Binder design against the dinitrogenase iron-molybdenum cofactor biosynthesis protein from Myxococcia

Target sequence: MSGRLALPVRDGEGLQARLDAHFGRAPAFVVVDPDGTEPPRRLVNDGAQAEHGAGIGAAALLLRHGVTAVAAERFGPKAEQALRAGGVALFLAPGGLTVAEVLERFRAGTLARHERKVY

Starting binder, a minibinder and the first template: MTEFQKLYDEVEAKGSVTPEESKRLFEKALELIRSFRAKALPKAKFEFGYYLALMEVLYENFKKIDPEEALEHMGVVHDDVLQIAREDAEARAQ

None of these binders was made or assayed, so all structures and effects on binding are computational predictions.

1. Binder Ala53 to Glu was combined with Asp80 to Tyr. Ala53 had grazed target Ala60 and Arg64, while Asp80 had formed a salt bridge with target Lys78. The pair was predicted to be strongly deleterious, and no reliable binding mode emerged. Losing the charge pair or crowding the interface could explain this, but neither mutation was isolated.

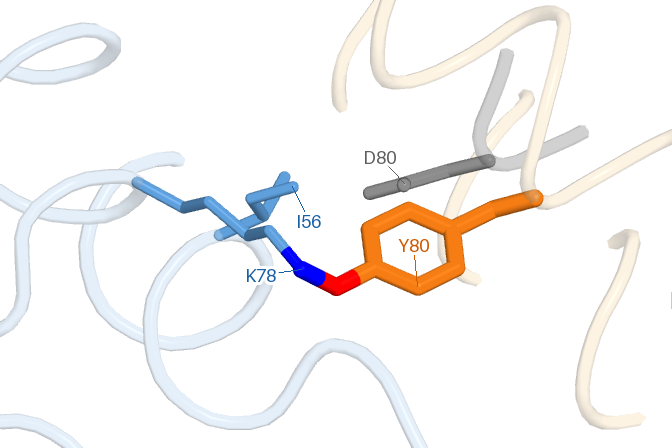
Asp80 to Tyr near target Ile56 and Lys78, with the old side chain gray, the new one orange and target residues blue. The close-ups each come from a single predicted structure, whose polar contacts are dashed; the text follows the consensus of the predictions, so the two can differ.

2. Binder His73 to Lys replaced a residue in helix 4 that had hydrogen-bonded to target Gln81 and rested against Gln81, Ala82 and Ala85. The modelled interface deteriorated sharply, leaving the binder's placement uncertain. A charged side chain probably suited this alanine-lined patch poorly.

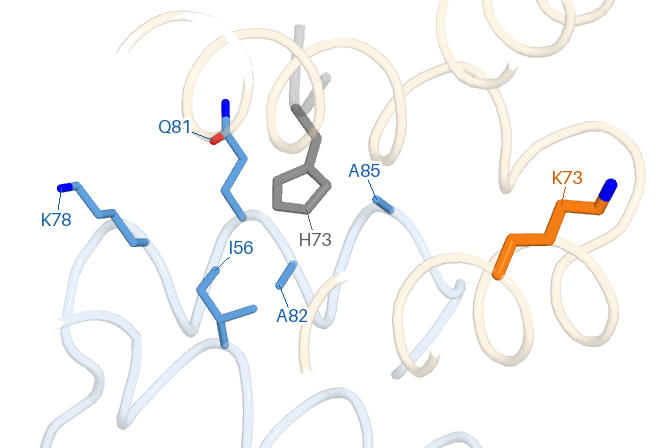
His73 to Lys, overlaid on the template's pose, near target Gln81, Ala82 and Ala85.

3. Binder Glu47 to Pro altered helix 3. The glutamate had touched target His52 and hydrogen-bonded to its backbone, close to the like charge of target Glu51. The predicted effect was severely deleterious, with no dependable pose. Proline lacks a backbone amide hydrogen and may have distorted the helix.

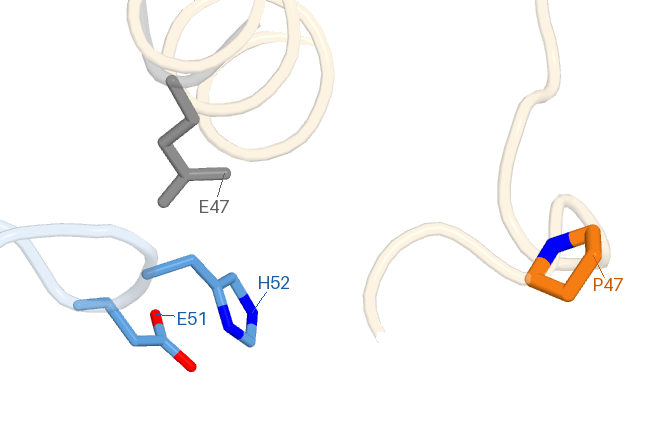
Glu47 to Pro, overlaid on the template's pose, near target Glu51 and His52.

4. Binder Glu72 to Lys reversed the charge of a helix 4 residue that had hydrogen-bonded to target Gln81. The modelled interface deteriorated greatly, and the binder could not be placed with confidence. A positive charge may have been unwelcome in a region that includes target Arg116.

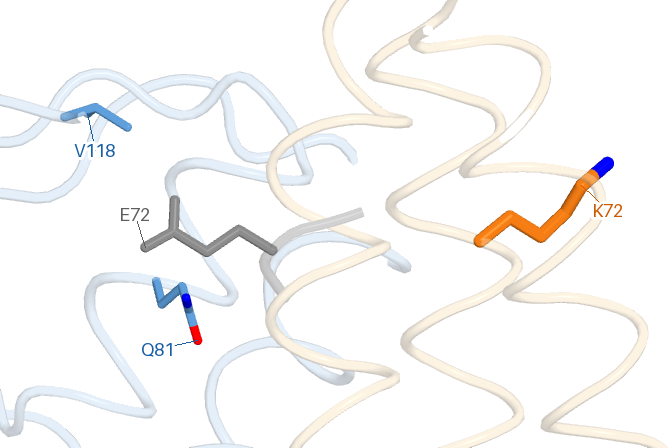
Glu72 to Lys, overlaid on the template's pose, near target Gln81 and Val118.

5. Binder Leu58 to Asn made a helix 3 contact with target Ala85 smaller and polar. This was predicted to be neutral, and the template was retained. Asn58 only brushed target Leu63. Binder Glu72 lost its bond to target Gln81, but it and Glu69 formed salt bridges with target Arg116, and Glu69 reached Ala85. These gains perhaps offset the losses.

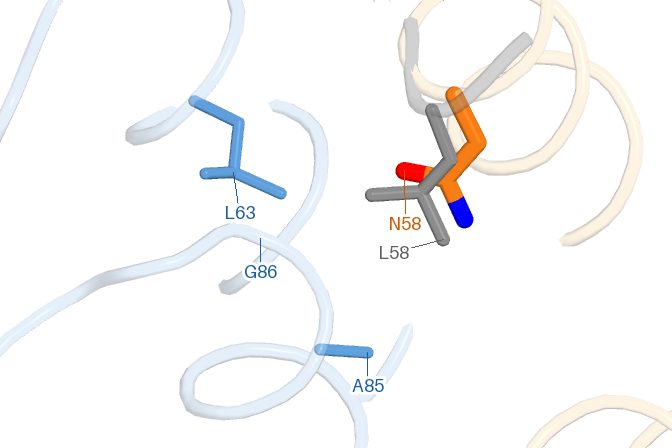
Leu58 to Asn near target Leu63, Ala85 and Gly86.

6. Binder Glu72 to Gln came with Val76 to Trp. The old residues had bonded to target Gln81 and leaned on target Lys78, respectively. Together the mutations were predicted to be highly deleterious. Trp76 spread over target Pro77, Lys78 and Gln81, while Gln72 made no lasting contact. The lost charge or the added bulk may have outweighed the broader packing.

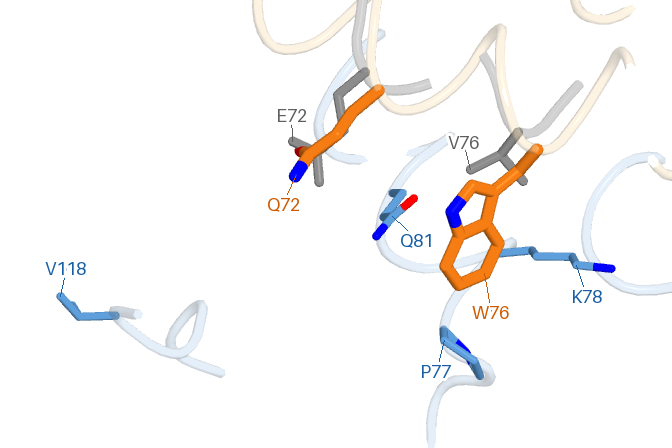
Val76 to Trp and Glu72 to Gln near target Pro77, Lys78 and Gln81.

7. Binder His73 to Asp put an acid where the ring had met target Gln81, Ala82 and Ala85. The modelled interface deteriorated markedly. Asp73 still touched Gln81 and Ala85 and bonded to the Ala82 backbone, but the hydrogen bonds from binder positions 72 and 73 to Gln81 disappeared. As with lysine, stripping water from a charge here was probably costly.

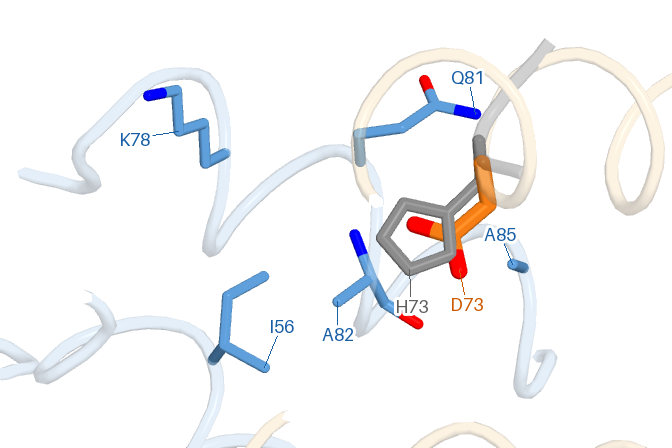
His73 to Asp near target Gln81, Ala82 and Ala85.

8. Binder Glu47 to Leu was paired with His73 to Leu. Glu47 had contacted target His52 near Glu51, and His73 had covered target Gln81, Ala82 and Ala85. The modelled interface improved, and this mutant became the template. Both leucines kept the packing without the hydrogen bonds. Binder Leu54 reached Ala82, Glu72 gave up Gln81, and both Glu69 and Glu72 paired with target Arg116. Binder positions 47 and 87 no longer held like charges near Glu51. Less repulsion and better nonpolar burial plausibly helped, although neither mutation could be credited alone.

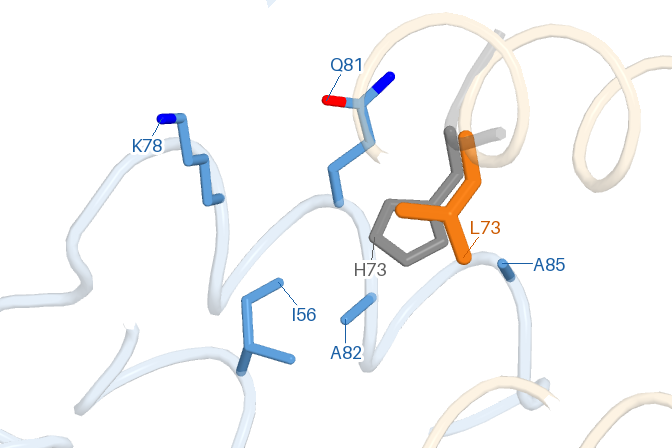
His73 to Leu near target Gln81, Ala82 and Ala85.

9. Binder Glu69 to Thr and Val76 to His replaced helix 4 partners of target Arg116 and Lys78, respectively. The prediction was deleterious. Thr69 lay against target Ala85, His76 hydrogen-bonded to target Gln81, and binder Tyr50 left target Gly47. The new contacts apparently did not repay the lost salt bridge and packing.

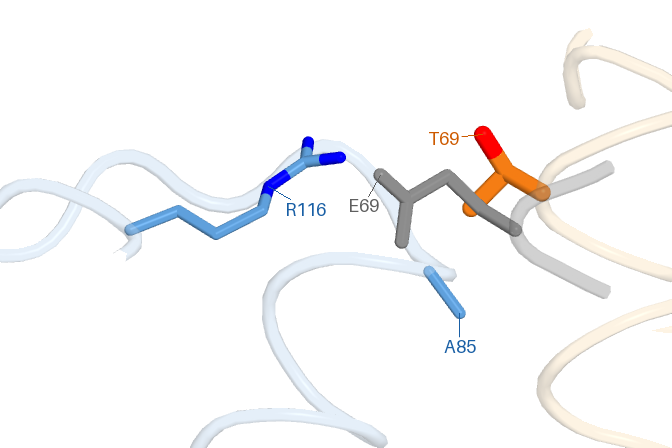
Glu69 to Thr near target Ala85 and Arg116.

10. Binder Ile65 to His accompanied Leu73 to Met. Ile65, in a loop, had skimmed target Ala85 and Gly86, while Leu73 had covered target Gln81, Ala82 and Ala85. The combination was predicted to be very deleterious and gave no trustworthy pose. Either the polar ring or the longer, flexible methionine may have fitted poorly around Ala85.

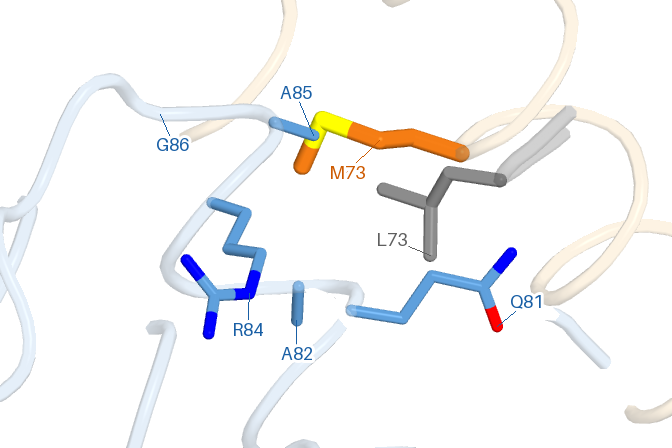
Leu73 to Met, overlaid on the template's pose, near target Gln81, Ala82 and Ala85.

11. Binder Leu73 to Val shortened the side chain lying on target Gln81, Ala82 and Ala85. The modelled interface deteriorated severely. Val73 reached only Ala85, and a salt bridge between binder Glu60 and target Arg64 vanished. Nonpolar character was evidently insufficient without leucine's reach and shape.

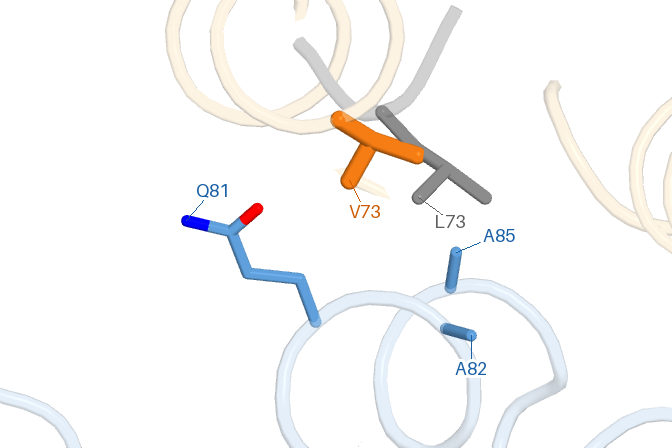
Leu73 to Val near target Gln81, Ala82 and Ala85.

12. Binder Leu54 to Val was made with Glu56 to Gly, both in helix 3. Leu54 had spanned target Ile56, Ala60 and Ala82, whereas Glu56 had scarcely met target Arg64. The predicted effect was strongly deleterious. Val54 fell short of Ala82, and Gly56 had no stable contact. Binder Val57 and Glu60 lost Arg64, and Glu69 lost target Arg116. Reduced packing, a helix loosened by glycine, or both may have been responsible.

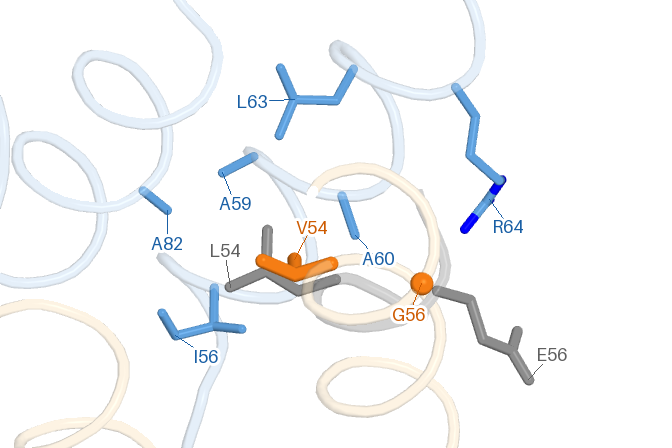
Leu54 to Val and Glu56 to Gly near target Ile56, Ala60, Arg64 and Ala82.

13. Binder Val57 to Ile was joined by Glu69 to Gln. Val57 had nestled against target Leu63 and Arg64, and Glu69 had paired with target Arg116. The modelled interface deteriorated so far that no convincing pose remained. Although both mutations were conservative, an extra carbon could have crowded the site, and an amide could not sustain the salt bridge.

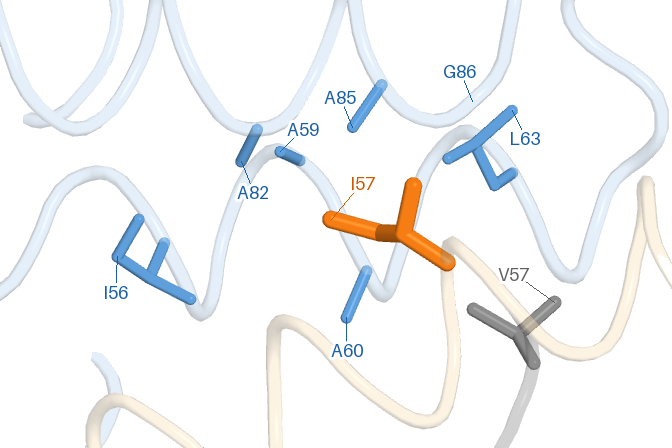
Val57 to Ile near target Ala60 and Leu63.

14. Binder Ile65 to Met and Glu72 to Tyr replaced a faint contact with target Ala85 and Gly86 and a salt bridge with target Arg116. This mutant was predicted to be highly deleterious. Met65 settled on Ala85, and Tyr72 on target Gln81 and Tyr119. The added packing may have been a poor trade for the charge pair, though the two effects were not separated.

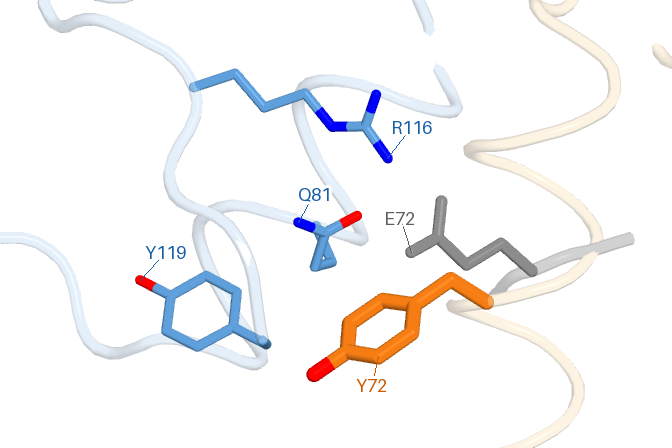
Glu72 to Tyr near target Gln81, Arg116 and Tyr119.

15. Binder Leu58 to His came with Glu72 to Thr. The old side chains had engaged target Ala85 and Arg116, respectively. The modelled interface deteriorated drastically, with no well-defined pose. Every mutant lacking Glu72 had fared badly, making that loss a suspect, but histidine might also have crowded a site that tolerated the smaller asparagine.

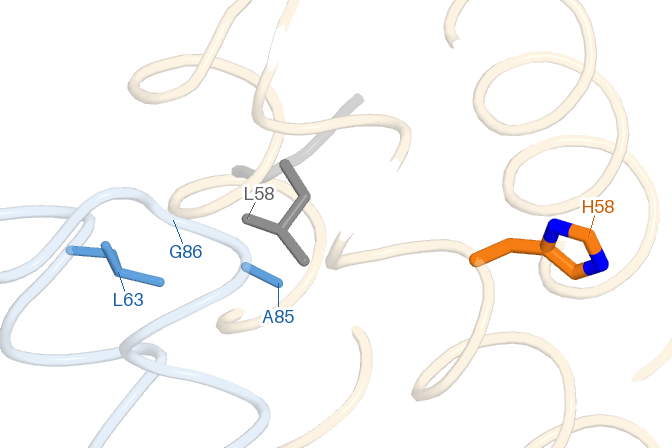
Leu58 to His, overlaid on the template's pose, near target Leu63, Ala85 and Gly86.

16. Binder Lys43 to Trp replaced the helix 3 residue that had formed a salt bridge with target Glu51. The mutation was predicted to be neutral and was not carried forward. Trp43 found no persistent partner. The bridge probably contributed little, as is common for charge pairs exposed to water.

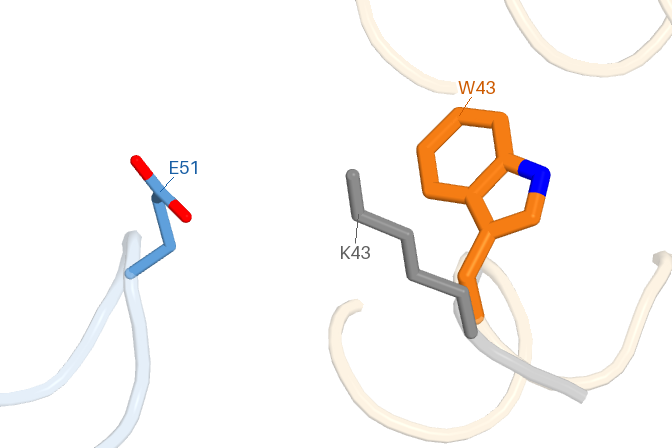
Lys43 to Trp near target Glu51.

17. Binder Tyr50 to Leu removed a helix 3 ring that had lain across target Gly47, Ala50 and Gly57. This was predicted to be beneficial, and the mutant became the template. Leu50 retained only Gly57, while binder Phe46 took up Gly47. The smaller side chain may have let the helix sit more comfortably against the target, though the contacts alone did not explain the gain.

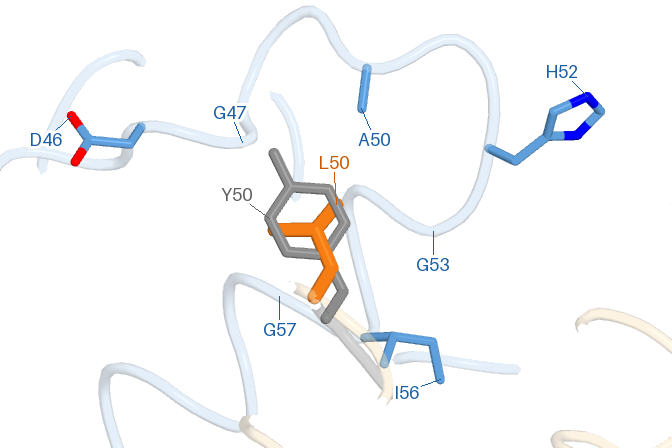
Tyr50 to Leu near target Gly47, Ala50 and Gly57.

The best design carried Glu47 to Leu, Tyr50 to Leu and His73 to Leu. Its modelled interface was confidently placed and greatly improved over the start.

Final binder: MTEFQKLYDEVEAKGSVTPEESKRLFEKALELIRSFRAKALPKAKFLFGLYLALMEVLYENFKKIDPEEALELMGVVHDDVLQIAREDAEARAQ

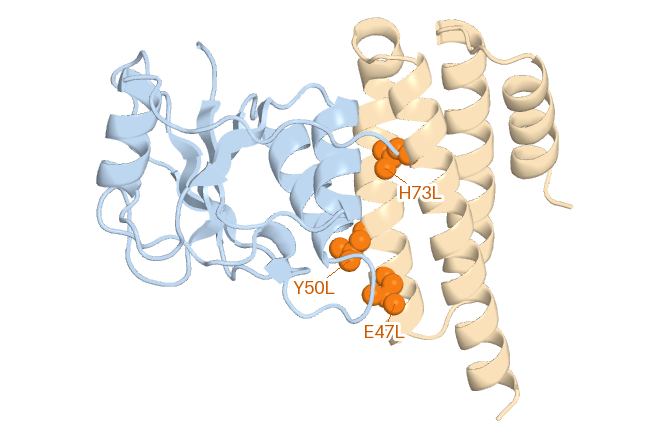
The final complex, with the target pale blue, the binder pale orange and side chains that differ from the start as orange spheres.

The predictions favored a nonpolar center on binder helices 3 and 4. Leucine suited position 73, over target Gln81, Ala82 and Ala85, and position 50, against target Gly57. Leu47, introduced only alongside Leu73, rested on target His52. Binder Tyr51, Leu54 and Val57 covered the target helix from Ile56 to Arg64, although their individual contributions were not isolated.

Around this center, the predictions favored keeping the acids: binder Glu69 and Glu72 facing target Arg116, and Asp80, beside Val76, facing target Lys78. Much of that evidence came from double mutants. Binder positions 43 and 58 each tolerated a substitution. The predictions argued against a charged or shortened side chain at 73, proline at 47 and a positive charge at 72, and extra contacts alone were no assurance of a better design.